# Refining a nanobody against a 4a-hydroxytetrahydrobiopterin dehydratase

The surface covered by this nanobody consisted of a largely hydrophobic helix face, a neighboring β-strand and the loop between them. It belonged to the target, a 4a-hydroxytetrahydrobiopterin dehydratase from Candidatus Kaiserbacteria. All structures and outcomes here were computed, and none was measured.

Target sequence: MKKKLSKKELDNELRSLTHSWKFNTAHTSITLTFDHIGYIDALILVSKLVVYAEVHQQSPIITLNRDKIKISILALDKVGLTKEIFNFARLIDRLPLSTVTKRR

Starting nanobody: QVQLQESGGGLVAAGGSLRLSCAASGNTSSIVWMGWYRQAPGKERELVASIIIGGIPAYADSVKGRFTISRDNAKNTVYLAMASLKPEDTAVYYCAAWVSSSGTITFDFGSPYRYWGQGTQVTVSS

Numbering runs sequentially along each chain and follows no antibody scheme. At the start, the binder's CDR2 and framework lay against the target helix, while CDR3 reached both helix and strand. Each step changed the incumbent, meaning the best design up to that point, and was compared with it.

## Step 1: I105Y

I105Y in the binder's CDR3 was expected to lower affinity for the target. The isoleucine had formed a backbone hydrogen bond with target L64 and also rested against that residue. Tyrosine kept the bond but lost the packing, suggesting that a compact aliphatic side chain suited this spot better than a large ring. The starting design remained the incumbent.

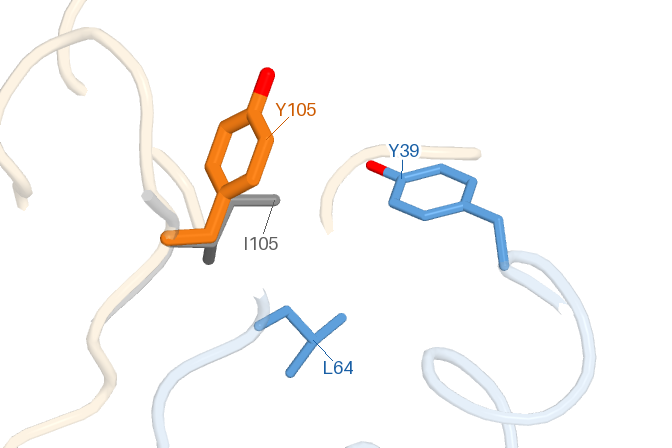
I105Y near target Y39 and L64, with the old side chain gray, the new one orange and target residues blue. Each close-up shows one of several predicted models, with close polar atoms joined by dashes; the discussion ignores those that don't recur across predictions.

## Step 2: S50E and A58N

Benchmarked against the incumbent, the variant with S50E and A58N in CDR2 ranked far lower for predicted binding. Binder S50 had grazed target V51, and binder A58 had sat against target S47. The variant could not be placed reliably on the target, so its contacts were unknown. Glutamate may have been too large and charged for a position beside valine, but this step could not separate the changes. Both were dropped.

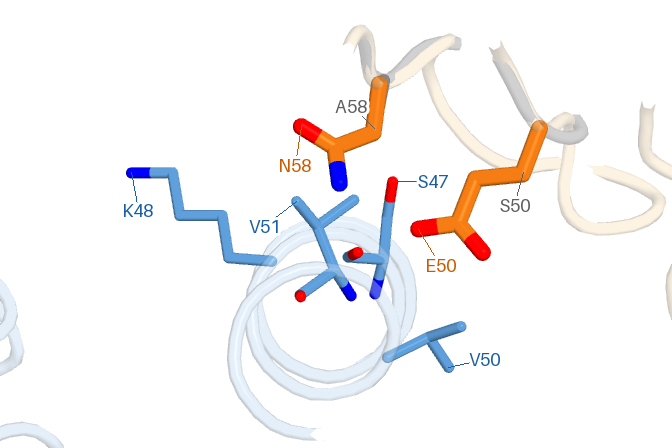
S50E and A58N laid onto the earlier design's pose, beside target S47, K48, V50 and V51.

## Step 3: A58N

With A58N alone in place, the binder appeared in the model to outbind the incumbent. Where alanine had merely leaned on target S47, asparagine hydrogen-bonded to it and also reached target V51. Elsewhere, binder T104 gained a hydrogen bond to target N65.

A small amide plausibly suited this polar spot on a hydrophobic helix. A58N was carried forward, and the result pointed to S50E as the trouble in step 2.

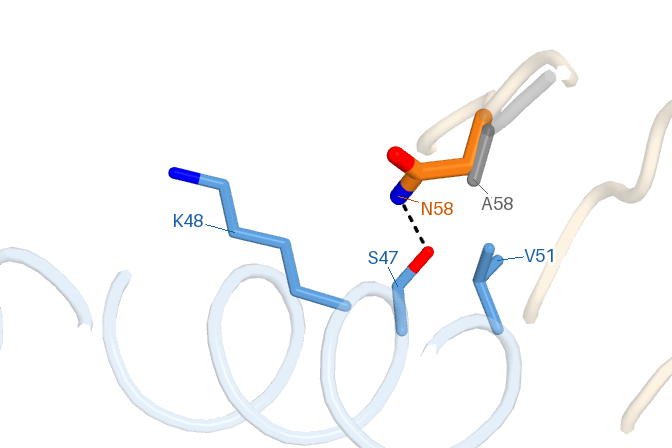
A58N beside target S47, K48 and V51.

## Step 4: F107M

With F107M introduced into CDR3, the binder's predicted affinity fell sharply. Phenylalanine had touched target V46 and V50 while its backbone bonded to target I62. Methionine kept that bond and the V50 contact, and binder I52 picked up target L43. These modest shifts hardly explained so large a drop, though flexible methionine may have supported the strand pairing less well. The change was discarded.

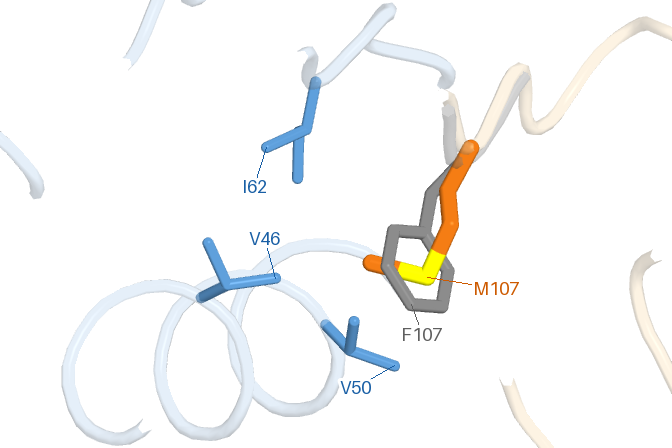
F107M among target V46, V50 and I62.

## Step 5: T104Q and D108G

Per the model, binding after T104Q and D108G in CDR3 moved far downward. Binder T104 had lain against target T63 and N65, hydrogen-bonding to the latter, and binder D108 had rested on target I61. No dependable binding arrangement emerged for the variant. Losing a β-branched residue and adding a flexible glycine could each have loosened the segment along the target strand. Neither could be blamed alone, and neither was kept.

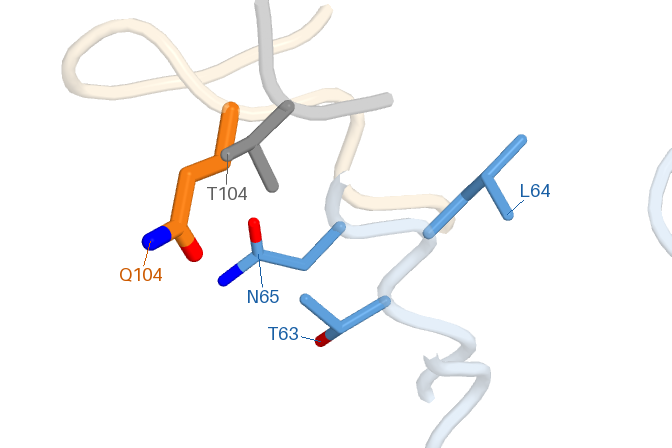
T104Q beside target T63, L64 and N65.

## Step 6: I53A

I53A in CDR2 was expected to weaken binding. Isoleucine had only brushed target Y39 and L43, and alanine made no lasting contact. Binder I52 gained a contact with target L43, while binder T104 lost its hydrogen bond to target N65. The effect may have been indirect, as the slight contacts at position 53 explained little. The incumbent stood.

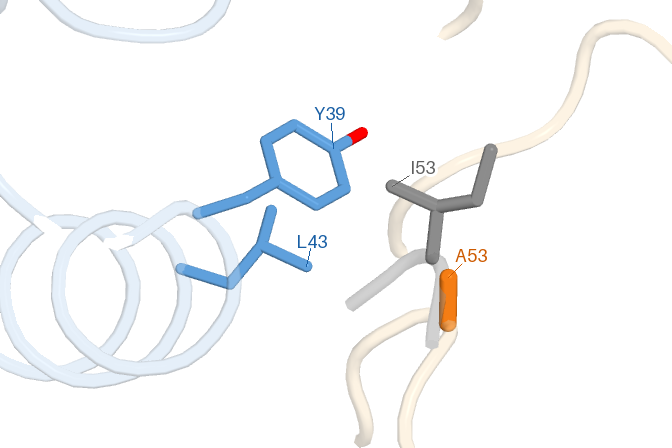
I53A near target Y39 and L43.

## Step 7: D108N and R114A

Against the incumbent, the variant carrying D108N and R114A in CDR3 ranked much lower for computed binding. Binder D108 had contacted target I61, and binder R114 had formed a salt bridge with target E54. The variant's position on the target was uncertain. Alanine cannot form that bridge, which offered a likely cause, but neutralizing the aspartate may also have contributed. Both changes were left behind.

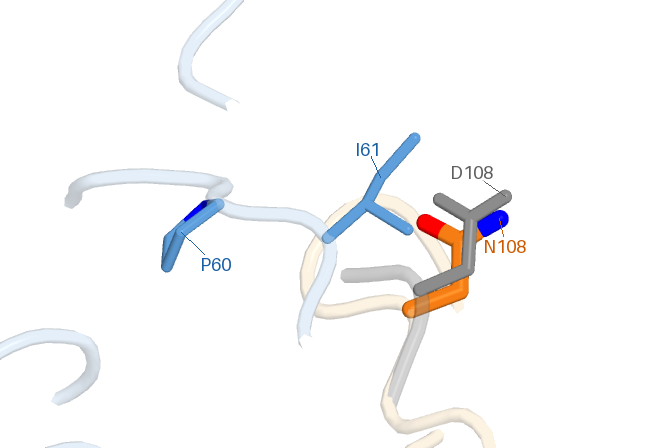
D108N beside target P60 and I61.

## Step 8: F107I and S111G

With F107I and S111G in CDR3, the binder was predicted to outbind the incumbent. Isoleucine preserved the backbone bond to target I62 but gave up phenylalanine's contacts with target V46 and V50. Binder position 111 made no persistent contact before or after.

The contacts therefore did not explain the gain. Isoleucine is β-branched and favors an extended backbone, so it may have steadied the strand pairing in a way methionine could not. Glycine may also have eased the loop's turn. Both were carried forward.

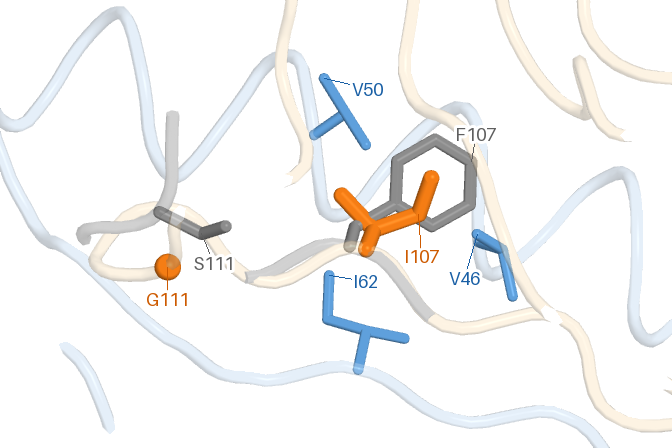
F107I and S111G, with target V46, V50 and I62.

## Step 9: F109D

Once F109D was introduced into CDR3, modelled affinity fell steeply. Phenylalanine had nestled among target V50, A53, E54, S59 and P60, with a backbone hydrogen bond to P60. The aspartate variant found no trustworthy placement. The change probably emptied a largely nonpolar recess and put a negative charge near target E54. F109 was retained.

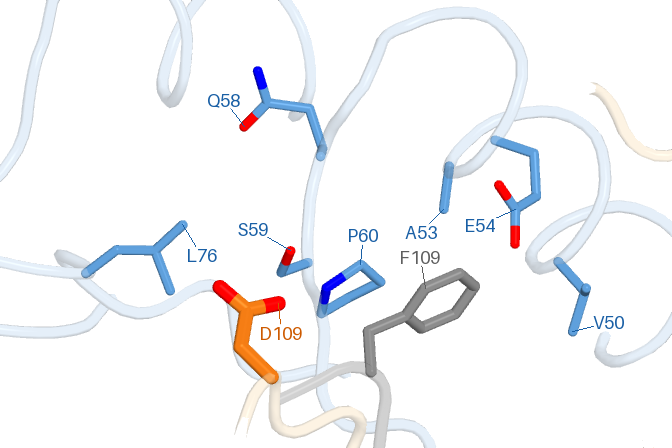
F109D laid onto the earlier design's pose, among target V50, A53, E54, Q58, S59, P60 and L76.

## Step 10: T106I and G110N

Per the model, binding after T106I and G110N in CDR3 moved upward. Threonine had rested on target T63, whereas isoleucine lightly skimmed target I61, I62 and T63. Glycine had made no stable contact, but asparagine reached target L76. That added contact was a plausible source of the gain, although the two changes were not separated here. The pair joined the incumbent.

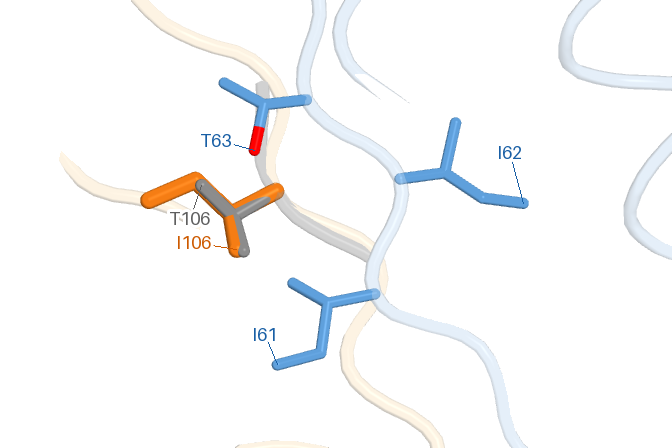
T106I beside target I61, I62 and T63.

## Step 11: I53S and S101E

I53S in CDR2 and S101E in CDR3 were together expected to leave affinity about intact. Serine grazed target L43 just as isoleucine had, and binder position 101 stayed without a regular partner. Unless the changes offset each other, position 53 did not need a large hydrophobic side chain, so lost bulk was a poor explanation for step 6. The incumbent was kept.

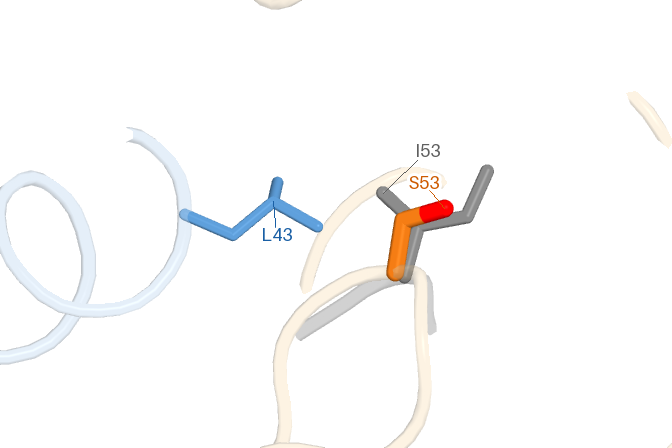
I53S near target L43.

## Step 12: I107F and N110G

Benchmarked against the incumbent, the variant with the CDR3 reversions I107F and N110G ranked far lower for predicted binding. Phenylalanine regained target V46 and V50 and kept the backbone bond to target I62, while glycine lost target L76. Binder T104 also recovered its hydrogen bond to target N65. The restored contacts apparently could not make up for what the reversions cost, and both were rejected.

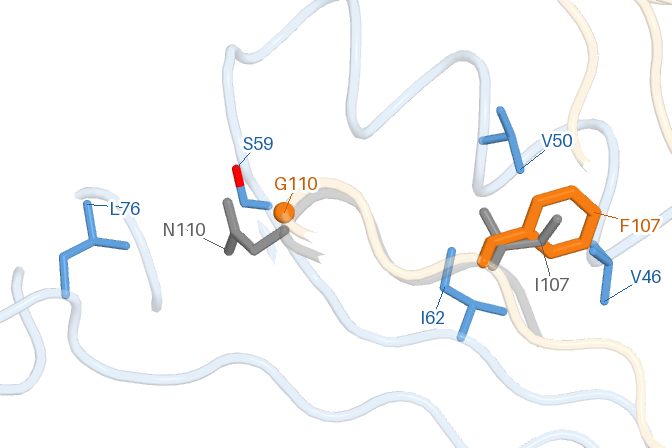
I107F and N110G, with target V46, V50, S59, I62 and L76.

## Step 13: I107F

With only I107F in place, the binder appeared in the prediction to underperform the incumbent. The ring lay against target V46, V50 and I62, the backbone bond persisted, and binder T104 again bonded to target N65.

Isoleucine was thus favored despite touching less, consistent with a role in shaping the backbone. The drop was smaller than in step 12, suggesting that binder N110 contributed as well. Both I107 and N110 stayed.

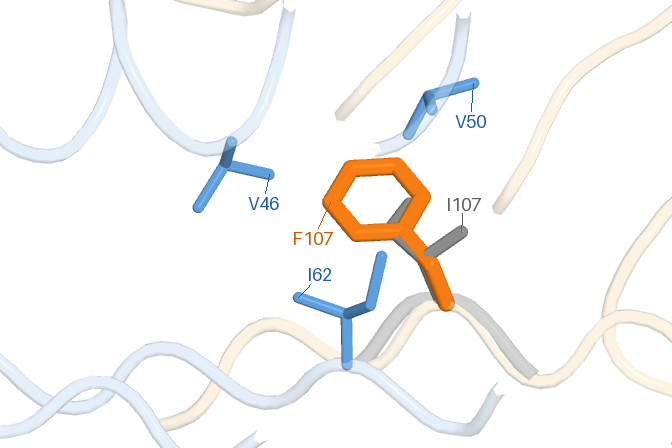
I107F among target V46, V50 and I62.

## Step 14: S102G

With S102G introduced into CDR3, predicted affinity held roughly steady. Neither serine nor glycine made a sustained contact with the target, which probably explained the tolerance. The change was not adopted.

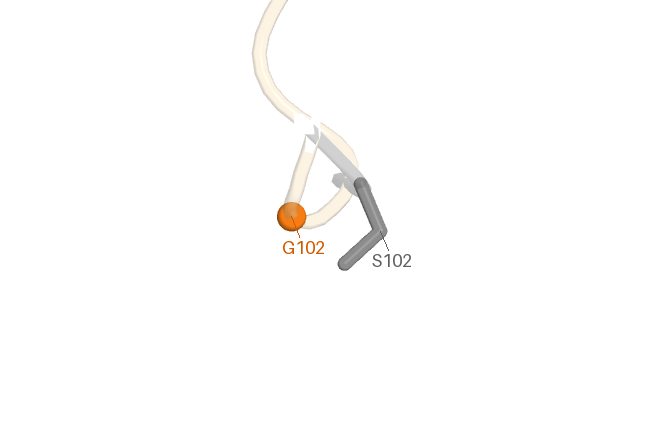
S102G, with no target residue close enough to be drawn.

## Step 15: I56L and N58L

Per the model, binding after I56L and N58L in CDR2 moved steeply downward. Binder I56 had touched target L43 and I44, but leucine kept only I44. At position 58, leucine lay against target S47, K48 and V51 but could not hydrogen-bond to S47.

The disturbance spread. Binder I52 traded target V46 for I44, binder W98 lost target V50, and binder F109 lost its backbone bond to target P60, although binder T104 gained contact with target N65. The pair may have shifted the nanobody on the helix, and both changes were dropped.

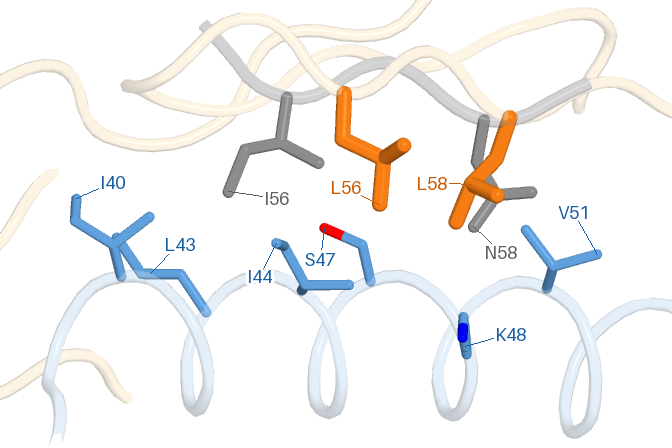
I56L and N58L along target I40, L43, I44, S47, K48 and V51.

## Step 16: D108S

D108S in CDR3 was expected to lower affinity. Aspartate had rested against target I61, whereas serine only brushed target P60 and I61, and neighboring binder F109 lost its backbone bond to P60. Aspartate may have helped hold this stretch in position, an inference also compatible with steps 5 and 7. D108 was retained.

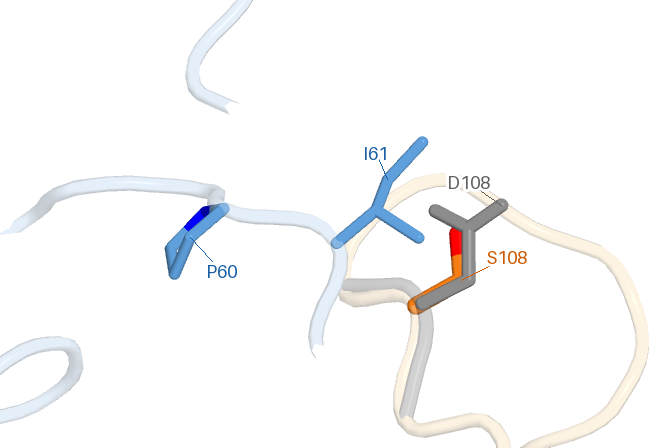
D108S beside target P60 and I61.

## What the predictions favor

The best design overall came from step 10 and carried A58N, T106I, F107I, G110N and S111G. It was predicted to bind far better than the starting nanobody, with a confidently modelled interface.

Final nanobody: QVQLQESGGGLVAAGGSLRLSCAASGNTSSIVWMGWYRQAPGKERELVASIIIGGIPNYADSVKGRFTISRDNAKNTVYLAMASLKPEDTAVYYCAAWVSSSGTIIIDFNGPYRYWGQGTQVTVSS

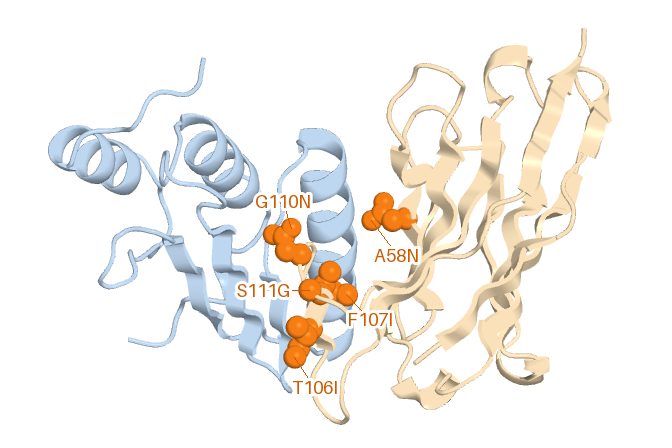
The final complex, with the target pale blue, the binder pale orange and side chains that differ from the start as orange spheres.

On the target helix, the predictions favored hydrophobic cover with well-placed polar partners. Binder W33 and W98 met target V50, binder I52 and I56 covered target L43, I44 and V46, and binder L47 met target V51 and E54. Binder N58 supplied a hydrogen bond to target S47, while binder Y37 and R114 engaged target E54. Of these positions, only 58 was tested alone.

Along the target strand, they favored backbone pairing with L64 and I62, supported by isoleucines at binder positions 105 and 107. Beyond these, they favored aspartate at 108, phenylalanine at 109 in the recess between helix and loop, and asparagine at 110 reaching target L76.

The substitutions to avoid were acidic residues at binder position 109 and probably 50, tyrosine at 105, methionine or phenylalanine at 107, serine at 108, alanine at 53, and paired leucines at 56 and 58. Removing R114 also looked risky. Side chains that plausibly held CDR3 in register with the target strand were favored over those that simply touched more of the surface.